The most distinctive residue at this site is a tryptophan, whose broad indole ring sits on a β-strand among a mix of greasy and charged side chains. The target is ApaG, annotated as a Co2+/Mg2+ efflux protein, from Gammaproteobacteria, and the binder was an 86-residue minibinder.

Target sequence: MNIEAYVDISVKVEYLGVEERGRLFQHAFAYKIRITNFSTHNIQLLDRHWWIFDSDGKLTEVSGEGVVGQTPTFAPNQDFEYTSWALIDTHIGTMKGEFGFIDLETDTRFVVQIPEFTLAHPGVLQ

Starting binder: RRSFKELRERLGKIPGIKAAPIPEDEEGEAALDEAKQAVISGLLEEGDLSVGLLLRVLSMTFDQLFALVESSSSAEEVREYLERLP

This is the structural model for those sequences.
């Protein structure tokens, strides 16, 4: 069974603004993640890994246990929503990632890919 | 006694900041970063968060973050505390 095909990930991005410190700029983005278990198994989120690219080609990796300090368990058709953030040196960039899960019915681990999405102010995207 | 386990426990008592499992082996900068992520995430869900306040949380030491959490009983109080800092 390809259980990872039954886990849905949706992302919404919001630009928080820019902080200028001398010649340095930090652009902040909030991203809201919604994870929905459409499989028939109970699963648990264990960890995350993010790749964050700015438009100058700088790569930042972020990884760790859980999300926002939690390792939620999903019964069939349950969802979980959380908001996090990213800082990049440019006003546009991209993110992609992975969530690590365990299938609690089979005690096997699997990974769900998070397709690349854009970090940009809505005005820039037009 | 201030510990990362106690910090996470206190965070879990603040409405709007989600309770977290306490990994026994997570300490140091990684644990501090996770606690900051929880605070920032809670503030973002409570309302708008300026880049300035977000950066302020990110720059905190363990003791500064602990004092913030210890003195706050809601995400709104966390925001007010951050806004009063110089």
């Amino acid at each position: 069974m390809n259980i990872e095909a039954y886990v849905d990930i949706s992302v919404k991005v919001e630009y928080l603004g820019v902080e200028e410190r001398g010649r340095l700029f930090q652009h902040a983005f909030a991203y809201k993640i919604r994870i929905t278990n459409f499989s028939t198994h109970n699963i648990q989120l264990l960890d995350r890994h993010w790749w964050i690219f700015d438009s100058d080609g700088k790569l930042t990796e972020v990884s760790g246990e859980g999300v926002v300090g939690q390792t939620p368990t999903f019964a069939p058709n349950q969802d979980f929503e959380y908001t996090s953030w990213a800082l990049i040196d440019t006003h546009i960039g991209t993110m992609k990632g992975e969530f690590g899960f365990i299938d609690l019915e089979t005690d096997t681990r699997f990974v769900v890919q998070i397709p690349e999405f854009t970090l940009a102010h809505p005005g820039v995207l037009q | 006694r201030r510990s990362f386990k106690e910090l996470r426990e206190r965070l879990g008592k603040i409405p709007g900041i989600k309770a977290a499992p306490i990994p026994e082996d997570e300490e140091g900068e990684a644990a501090l970063d996770e606690a900051k992520q929880a605070v920032i995430s809670g503030l973002l869900e409570e309302g708008d968060l300026s880049v300035g306040l977000l950066l302020r949380v990110l720059s905190m030491t363990f003791d500064q973050l602990f004092a913030l959490v210890e003195s706050s009983s809601s995400a709104e109080e966390v925001r007010e505390y951050l806004e009063r800092l110089p």

All structures and outcomes here were predicted by computer, and none was measured. At the start, binder helices 2 and 3 lay against the target's strands, with Gln37, Ile40, Leu54 and Leu58 gathered around that tryptophan, target Trp85. Each mutant was built on and compared with the reference, meaning the best design up to that point.

## Mutant 1: K18R/V51L/L55A/L58F

The short version for K18R/V51L/L55A/L58F: likely much worse binding. Binder Val51 had rested on target Gly17 to Glu19 and Ala28, Leu55 on Glu19, Gln26 and Leu87, and Leu58 on Trp85. The mutant could not be placed reliably, so its contacts were unknown. Resizing all three helix 3 side chains may have spoiled the fit, but Lys18 changed too.

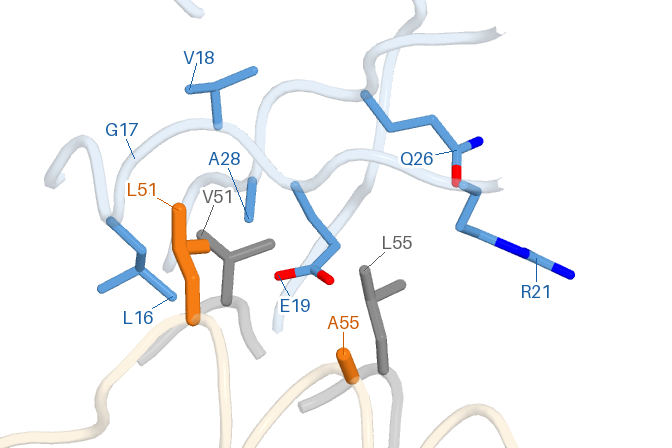
V51L and L55A near target Gly17, Val18, Glu19 and Gln26, with old side chains gray, new ones orange and target residues blue. Here and below, any dashes link polar atoms that lie close in one sampled model; a bond that most other predictions lack is treated as absent in the text.

## Mutant 2: K18H/L44H/L49M/V51S

The K18H/L44H/L49M/V51S variant's predicted binding fell far below the reference's, again with no dependable docked structure. Binder Leu44 had covered target Leu16, Ala30 and Thr83. A polar histidine would plausibly suit that largely hydrophobic patch poorly, though no swap was isolated.

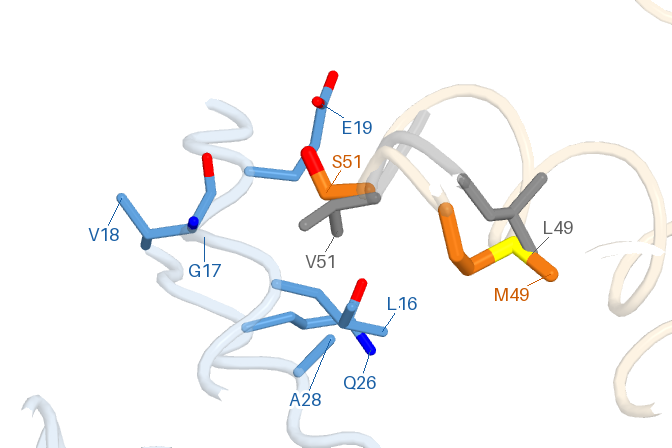
V51S and L49M, laid onto the earlier design's pose, near target Leu16, Gly17, Val18 and Glu19.

## Mutant 3: L54V

Here L54V sharply lowered predicted binding. Binder Leu54 had lain against target Trp85 and Leu87, and with valine the binding mode became uncertain. Valine is still hydrophobic, but it is shorter and less comfortable in a helix, so the position probably needed leucine's reach and shape.

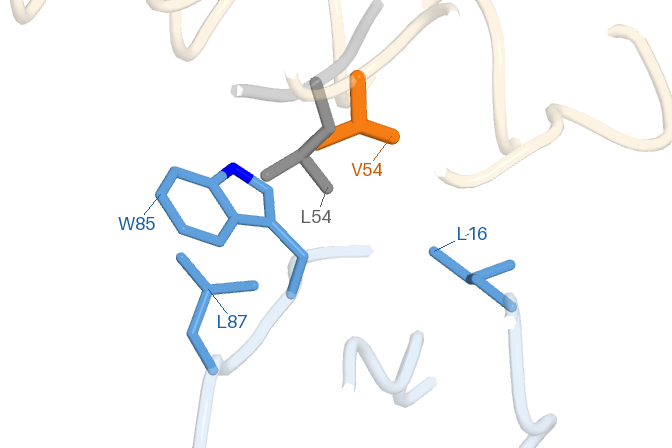
L54V beside target Leu16, Trp85 and Leu87.

## Mutant 4: Q37E

Introduced into the binder, Q37E improved the predicted affinity. Binder Gln37 had simply leaned on target Trp85. Glu37 kept that contact, added one with Val68 and formed a salt bridge with target Arg48. Since glutamate is almost the same size as glutamine, the charge was the likely benefit. This mutant became the reference.

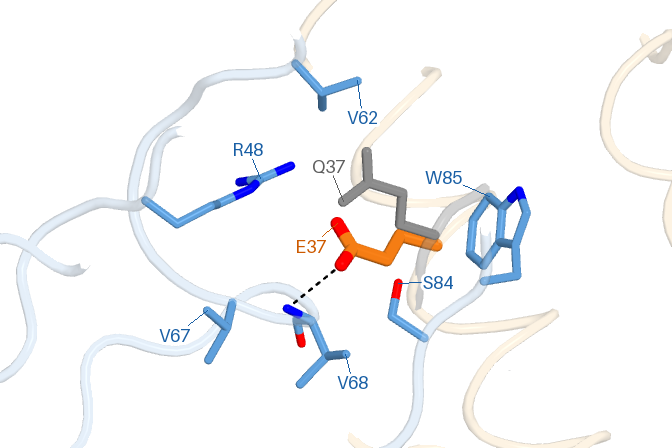
Q37E with target Arg48, Val68, Ser84 and Trp85.

## Mutant 5: I22A/V51A

The short version for I22A/V51A: likely better binding. Binder position 22 had no lasting target contact either way. Ala51 gave up valine's contacts with target Glu19 and Ala28, stayed on Gly17 and Val18, and made a backbone-to-backbone hydrogen bond with Leu16. The backbone of binder Gly52 also bonded to target Glu19.

My reading is that the smaller side chain let helix 3 settle closer to the strand, although I22A may have contributed. Both swaps were carried forward.

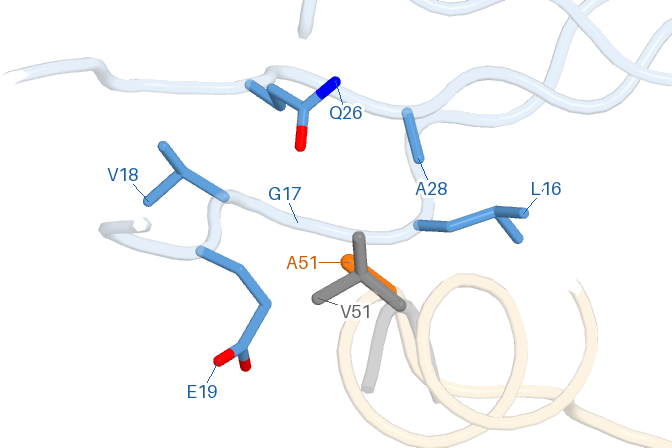
V51A against target Leu16, Gly17, Val18 and Glu19.

## Mutant 6: K18R/L54A

The K18R/L54A variant was predicted to bind far more weakly than the reference, and no trustworthy complex emerged. Binder Lys18 had touched target Gln70 and hydrogen-bonded to the Glu81 backbone, while Leu54 had sat on Trp85. Given the valine result, shortening Leu54 further could explain the loss, but an effect of arginine could not be excluded.

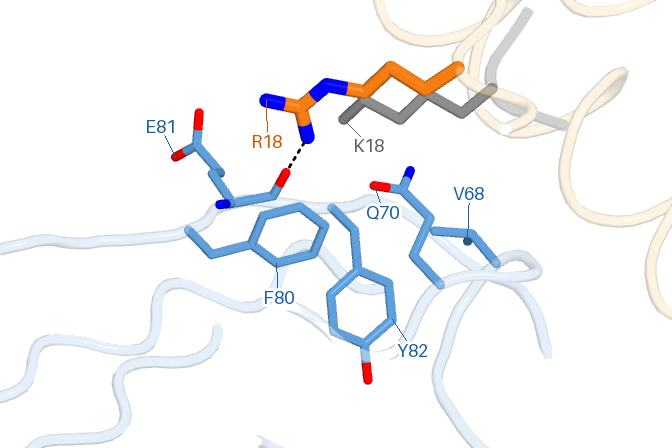
K18R near target Val68, Gln70 and Glu81.

## Mutant 7: K18E/E34D/E37R/I40T

Here K18E/E34D/E37R/I40T cut predicted binding heavily. Binder Arg37 faced target Arg48, replacing a salt bridge with like charges. Thr40 hydrogen-bonded to target Trp85 where isoleucine had offered a nonpolar surface, Glu18 only grazed Gln70, and Asp34 lost a faint contact with Gly69. Binder Ser41 and Glu45 also lost their hydrogen bonds to target Thr83. Charge reversal at 37 was a natural suspect, though one of several.

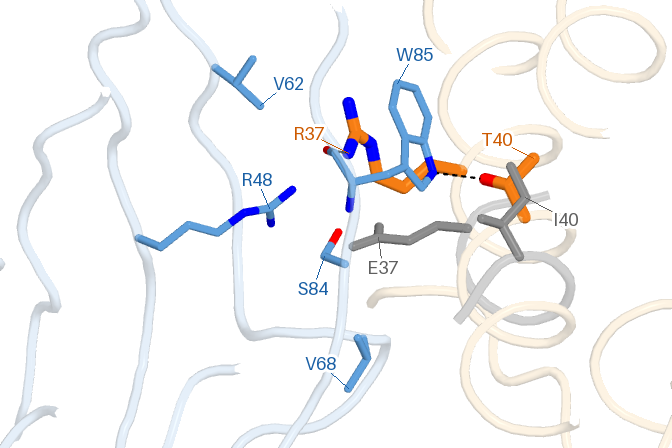
E37R and I40T near target Arg48, Ser84 and Trp85.

## Mutant 8: P23G

Introduced into the binder, P23G left the predicted affinity about the same. Neither proline nor glycine at this loop position made a persistent contact with the target, and the added flexibility apparently mattered little. The reference stayed as it was.

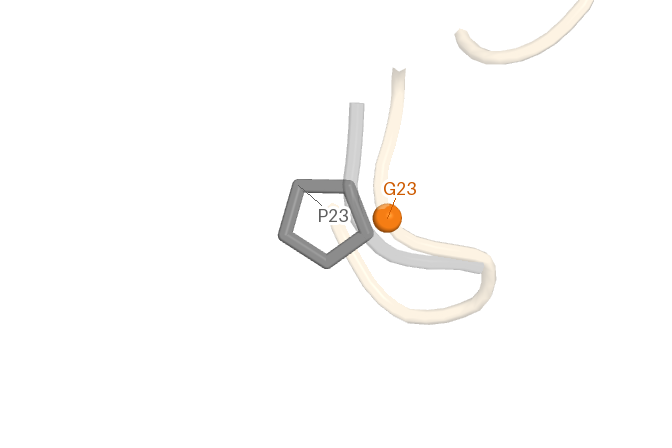
P23G, with no target residue close enough to be drawn.

## Mutant 9: K18L

The short version for K18L: likely worse binding. Binder Leu18 only brushed target Val68 and Gln70. It could not reproduce lysine's hydrogen bond to the Glu81 backbone, which suggested that a long polar side chain suited this edge of the site better than a greasy one.

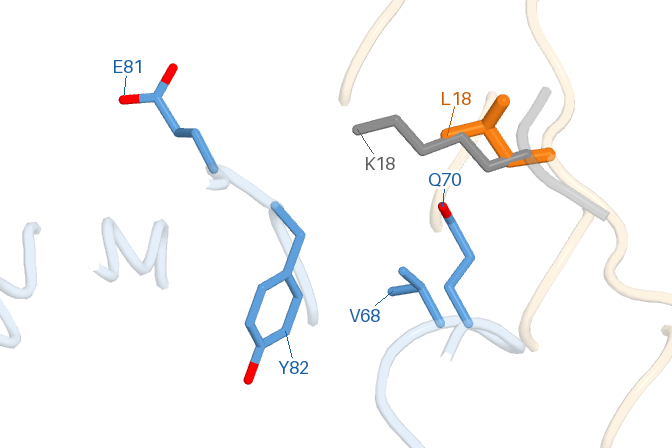
K18L near target Val68, Gln70 and Glu81.

## Mutant 10: E34K/S50L/L58E

The E34K/S50L/L58E variant underperformed the reference in predicted binding. Binder Glu58 hydrogen-bonded to target Trp85 in place of leucine's hydrophobic contact. Lys34 lost a light touch on target Gly69, and position 50 stayed marginal to Leu16. Some contacts appeared elsewhere, but the bond from binder Gly52 to target Glu19 disappeared. As with Thr40, a polar partner for the indole may have been a poor substitute for nonpolar cover.

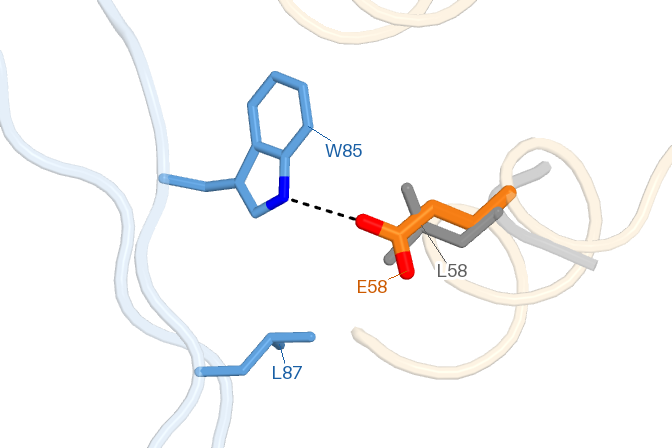
L58E beside target Trp85 and Leu87.

## Mutant 11: E34L/L49A

Here E34L/L49A lowered predicted binding. Both binder positions were peripheral: 34 lost its slight contact with target Gly69, and 49 still only skimmed Leu16. Elsewhere, binder Lys18 and Ser41 lost their hydrogen bonds to the target backbone, and Leu44 exchanged target Ala30 for Ser84. That hinted at a shift in the pose, which the local contacts did not explain.

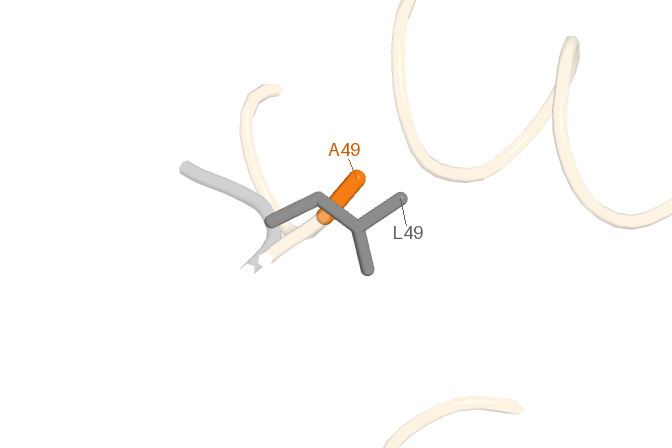
L49A, with no target residue near enough to be shown.

## Mutant 12: P23G/A38I/L49M

Introduced into the binder, P23G/A38I/L49M gave a better predicted affinity. Binder Ile38 reached target Gly69, which alanine had not, and Ser41 picked up Val68. Met49 remained barely in range of target Leu16. The gain came despite binder Lys18 loosening from target Gln70 and Gly52 losing its bond to Glu19.

P23G had been neutral alone, so the extra hydrophobic reach at 38 was the most plausible cause, though it was not isolated. All three swaps entered the reference.

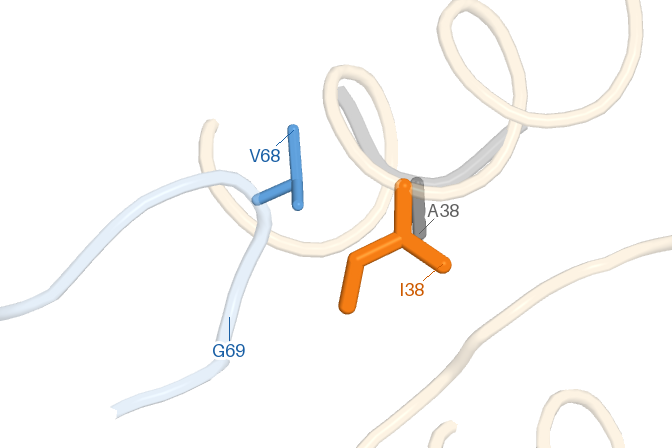
A38I next to target Val68 and Gly69.

## Mutant 13: K18I/M49I/L55A/S73K

The short version for K18I/M49I/L55A/S73K: likely much worse binding. Binder Leu55 had spanned target Glu19, Gln26 and Leu87, whereas alanine reached only Glu19. Ile18 lay against target Gln70, Ile49 remained marginal and Lys73 made no stable contact. Uncovering Leu87 may have been costly, but the loss of Lys18 could also have mattered.

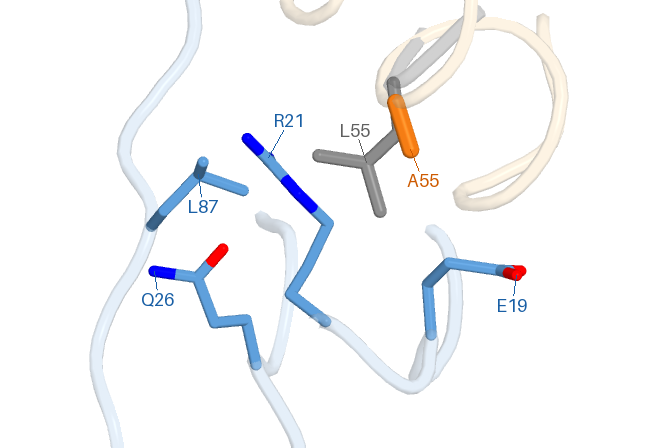
L55A with target Glu19, Arg21, Gln26 and Leu87.

## Mutant 14: E34D/S41G/L58M

The E34D/S41G/L58M variant's modelled binding trailed the reference by a wide margin. Binder Ser41 had touched target Val68 and hydrogen-bonded to the Thr83 backbone, while glycine hardly met Thr83 at all. Asp34 no longer reached target Gly69, and Met58 stayed on Trp85. Glycine both removes the hydroxyl and tends to destabilize helices, making it my leading suspect.

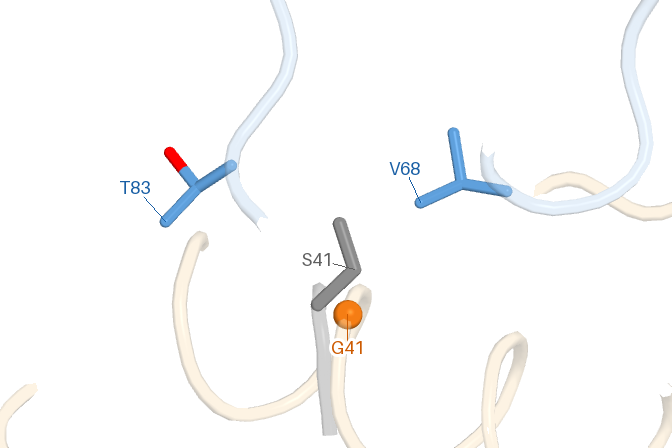
S41G near target Val68 and Thr83.

## Mutant 15: L44I/D48N/A67D/S73K

Here L44I/D48N/A67D/S73K raised predicted binding. Binder Ile44 covered the same target residues as leucine had: Leu16, Ala30 and Thr83. Asn48 made no steady contact, but it removed a negative charge that had sat close to target Glu14. Binder Asp67 and Lys73 did not engage the target.

Relief of repulsion was a reasonable explanation, although a better fit of isoleucine was also possible. All four swaps were kept, even though binder Ser41 lost target Val68 and Glu45 lost a bond to the Thr83 backbone.

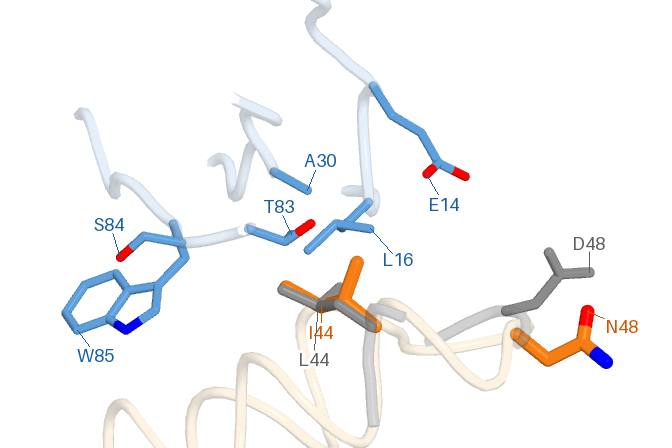
L44I and D48N near target Glu14, Leu16, Ala30 and Thr83.

## Mutant 16: S41H

Introduced into the binder, S41H badly compromised the predicted affinity. Histidine retained the hydrogen bond to the target Thr83 backbone and added contact with Val68 and Thr83. However, binder Glu34 lost target Gly69, and Glu37 lost both Val68 and its hydrogen bond to Ser84. The ring probably wedged that part of helix 2 away from the target. Together with the glycine mutant, this pointed to a need for a side chain both small and polar.

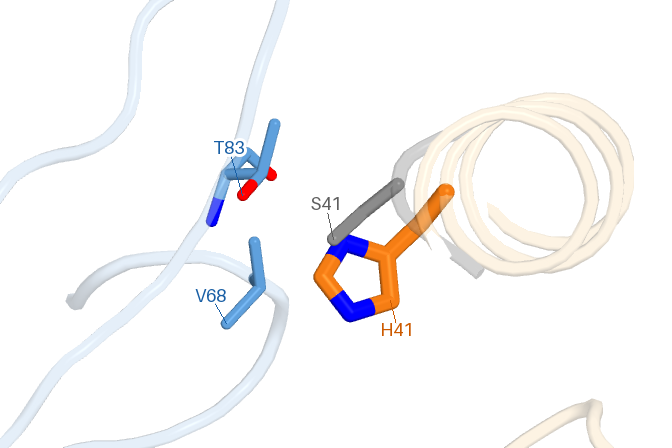
S41H beside target Val68 and Thr83.

## Mutant 17: E37Y/E45R/L55N/L58F

The short version for E37Y/E45R/L55N/L58F: likely far worse binding. The swaps removed the acid paired with target Arg48, replaced a hydrogen-bond partner of Thr83, and altered the binder leucines resting on Leu87 and Trp85. No credible bound arrangement was found, so the damage could not be assigned to any one of them.

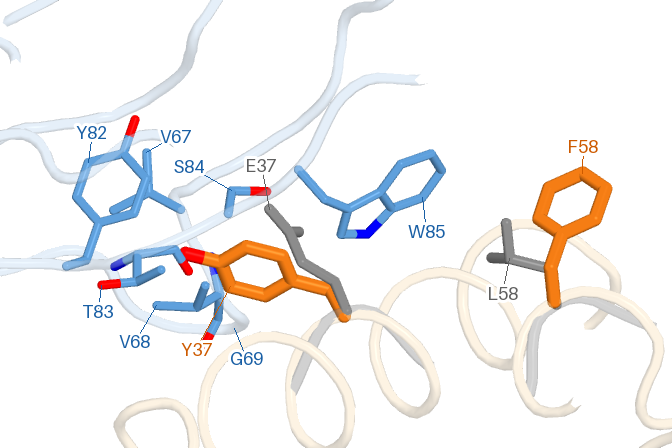
E37Y and L58F, laid onto the earlier design's pose, near target Val68, Ser84 and Trp85.

## Mutant 18: A20Q/E37K

The A20Q/E37K variant fell well short of the reference in predicted binding. Binder Gln20 made fuller contact with target Gly69 and Gln70 than alanine had. Lys37 lay on target Trp85, but it brought a positive charge near Arg48 and lost glutamate's contacts with Val68 and Ser84. Binder Glu34 formed a salt bridge with Arg48 instead, evidently without compensating. This echoed the Arg37 mutant and supported the case for an acid at 37.

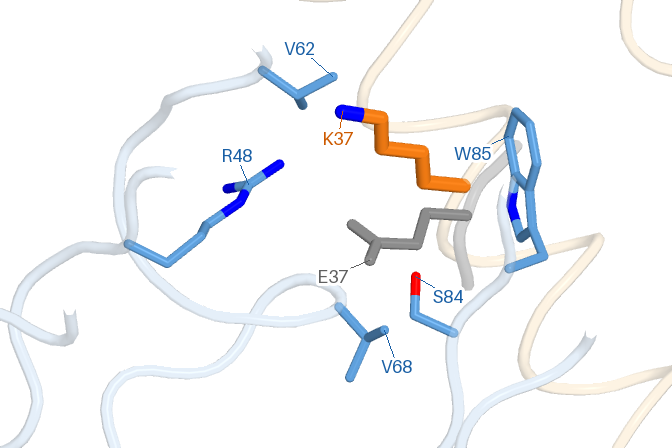
E37K near target Arg48, Val68, Ser84 and Trp85.

## What this target wants

The best design was mutant 15, which carried I22A/P23G/Q37E/A38I/L44I/D48N/L49M/V51A/A67D/S73K and was predicted to bind far better than the start, with a confidently modelled interface.

Final binder: RRSFKELRERLGKIPGIKAAPAGEDEEGEAALDEAKEIVISGLIEEGNMSAGLLLRVLSMTFDQLFDLVESSKSAEEVREYLERLP

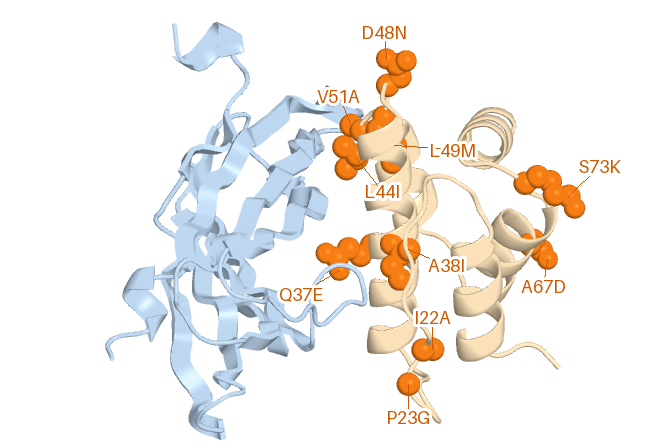
The whole final complex, with the target pale blue, the binder pale orange and side chains that differ from the start as orange spheres.

The predictions favored hydrophobic cover for target Trp85 and Leu87, supplied by binder Ile40, Leu54, Leu55 and Leu58. The evidence was firmest for Leu54, where even valine was very costly. They also favored glutamate at binder position 37 opposite target Arg48, and a small serine at 41 bonding to the Thr83 backbone, with Glu45 as a further partner for Thr83.

Support from combined swaps was less direct. It favored an aliphatic side chain at binder position 44 over target Leu16 and Ala30, alanine at 51 close to the strand at Gly17, isoleucine at 38 by Val68 and Gly69, and a neutral residue at 48 near Glu14. Binder Lys18 did better than leucine, though it was no longer a firm contact in the final model.

On these predictions, the things to avoid in the binder were a positive charge at 37, bulk or glycine at 41, and shorter or polar replacements for the side chains covering target Trp85 and Leu87.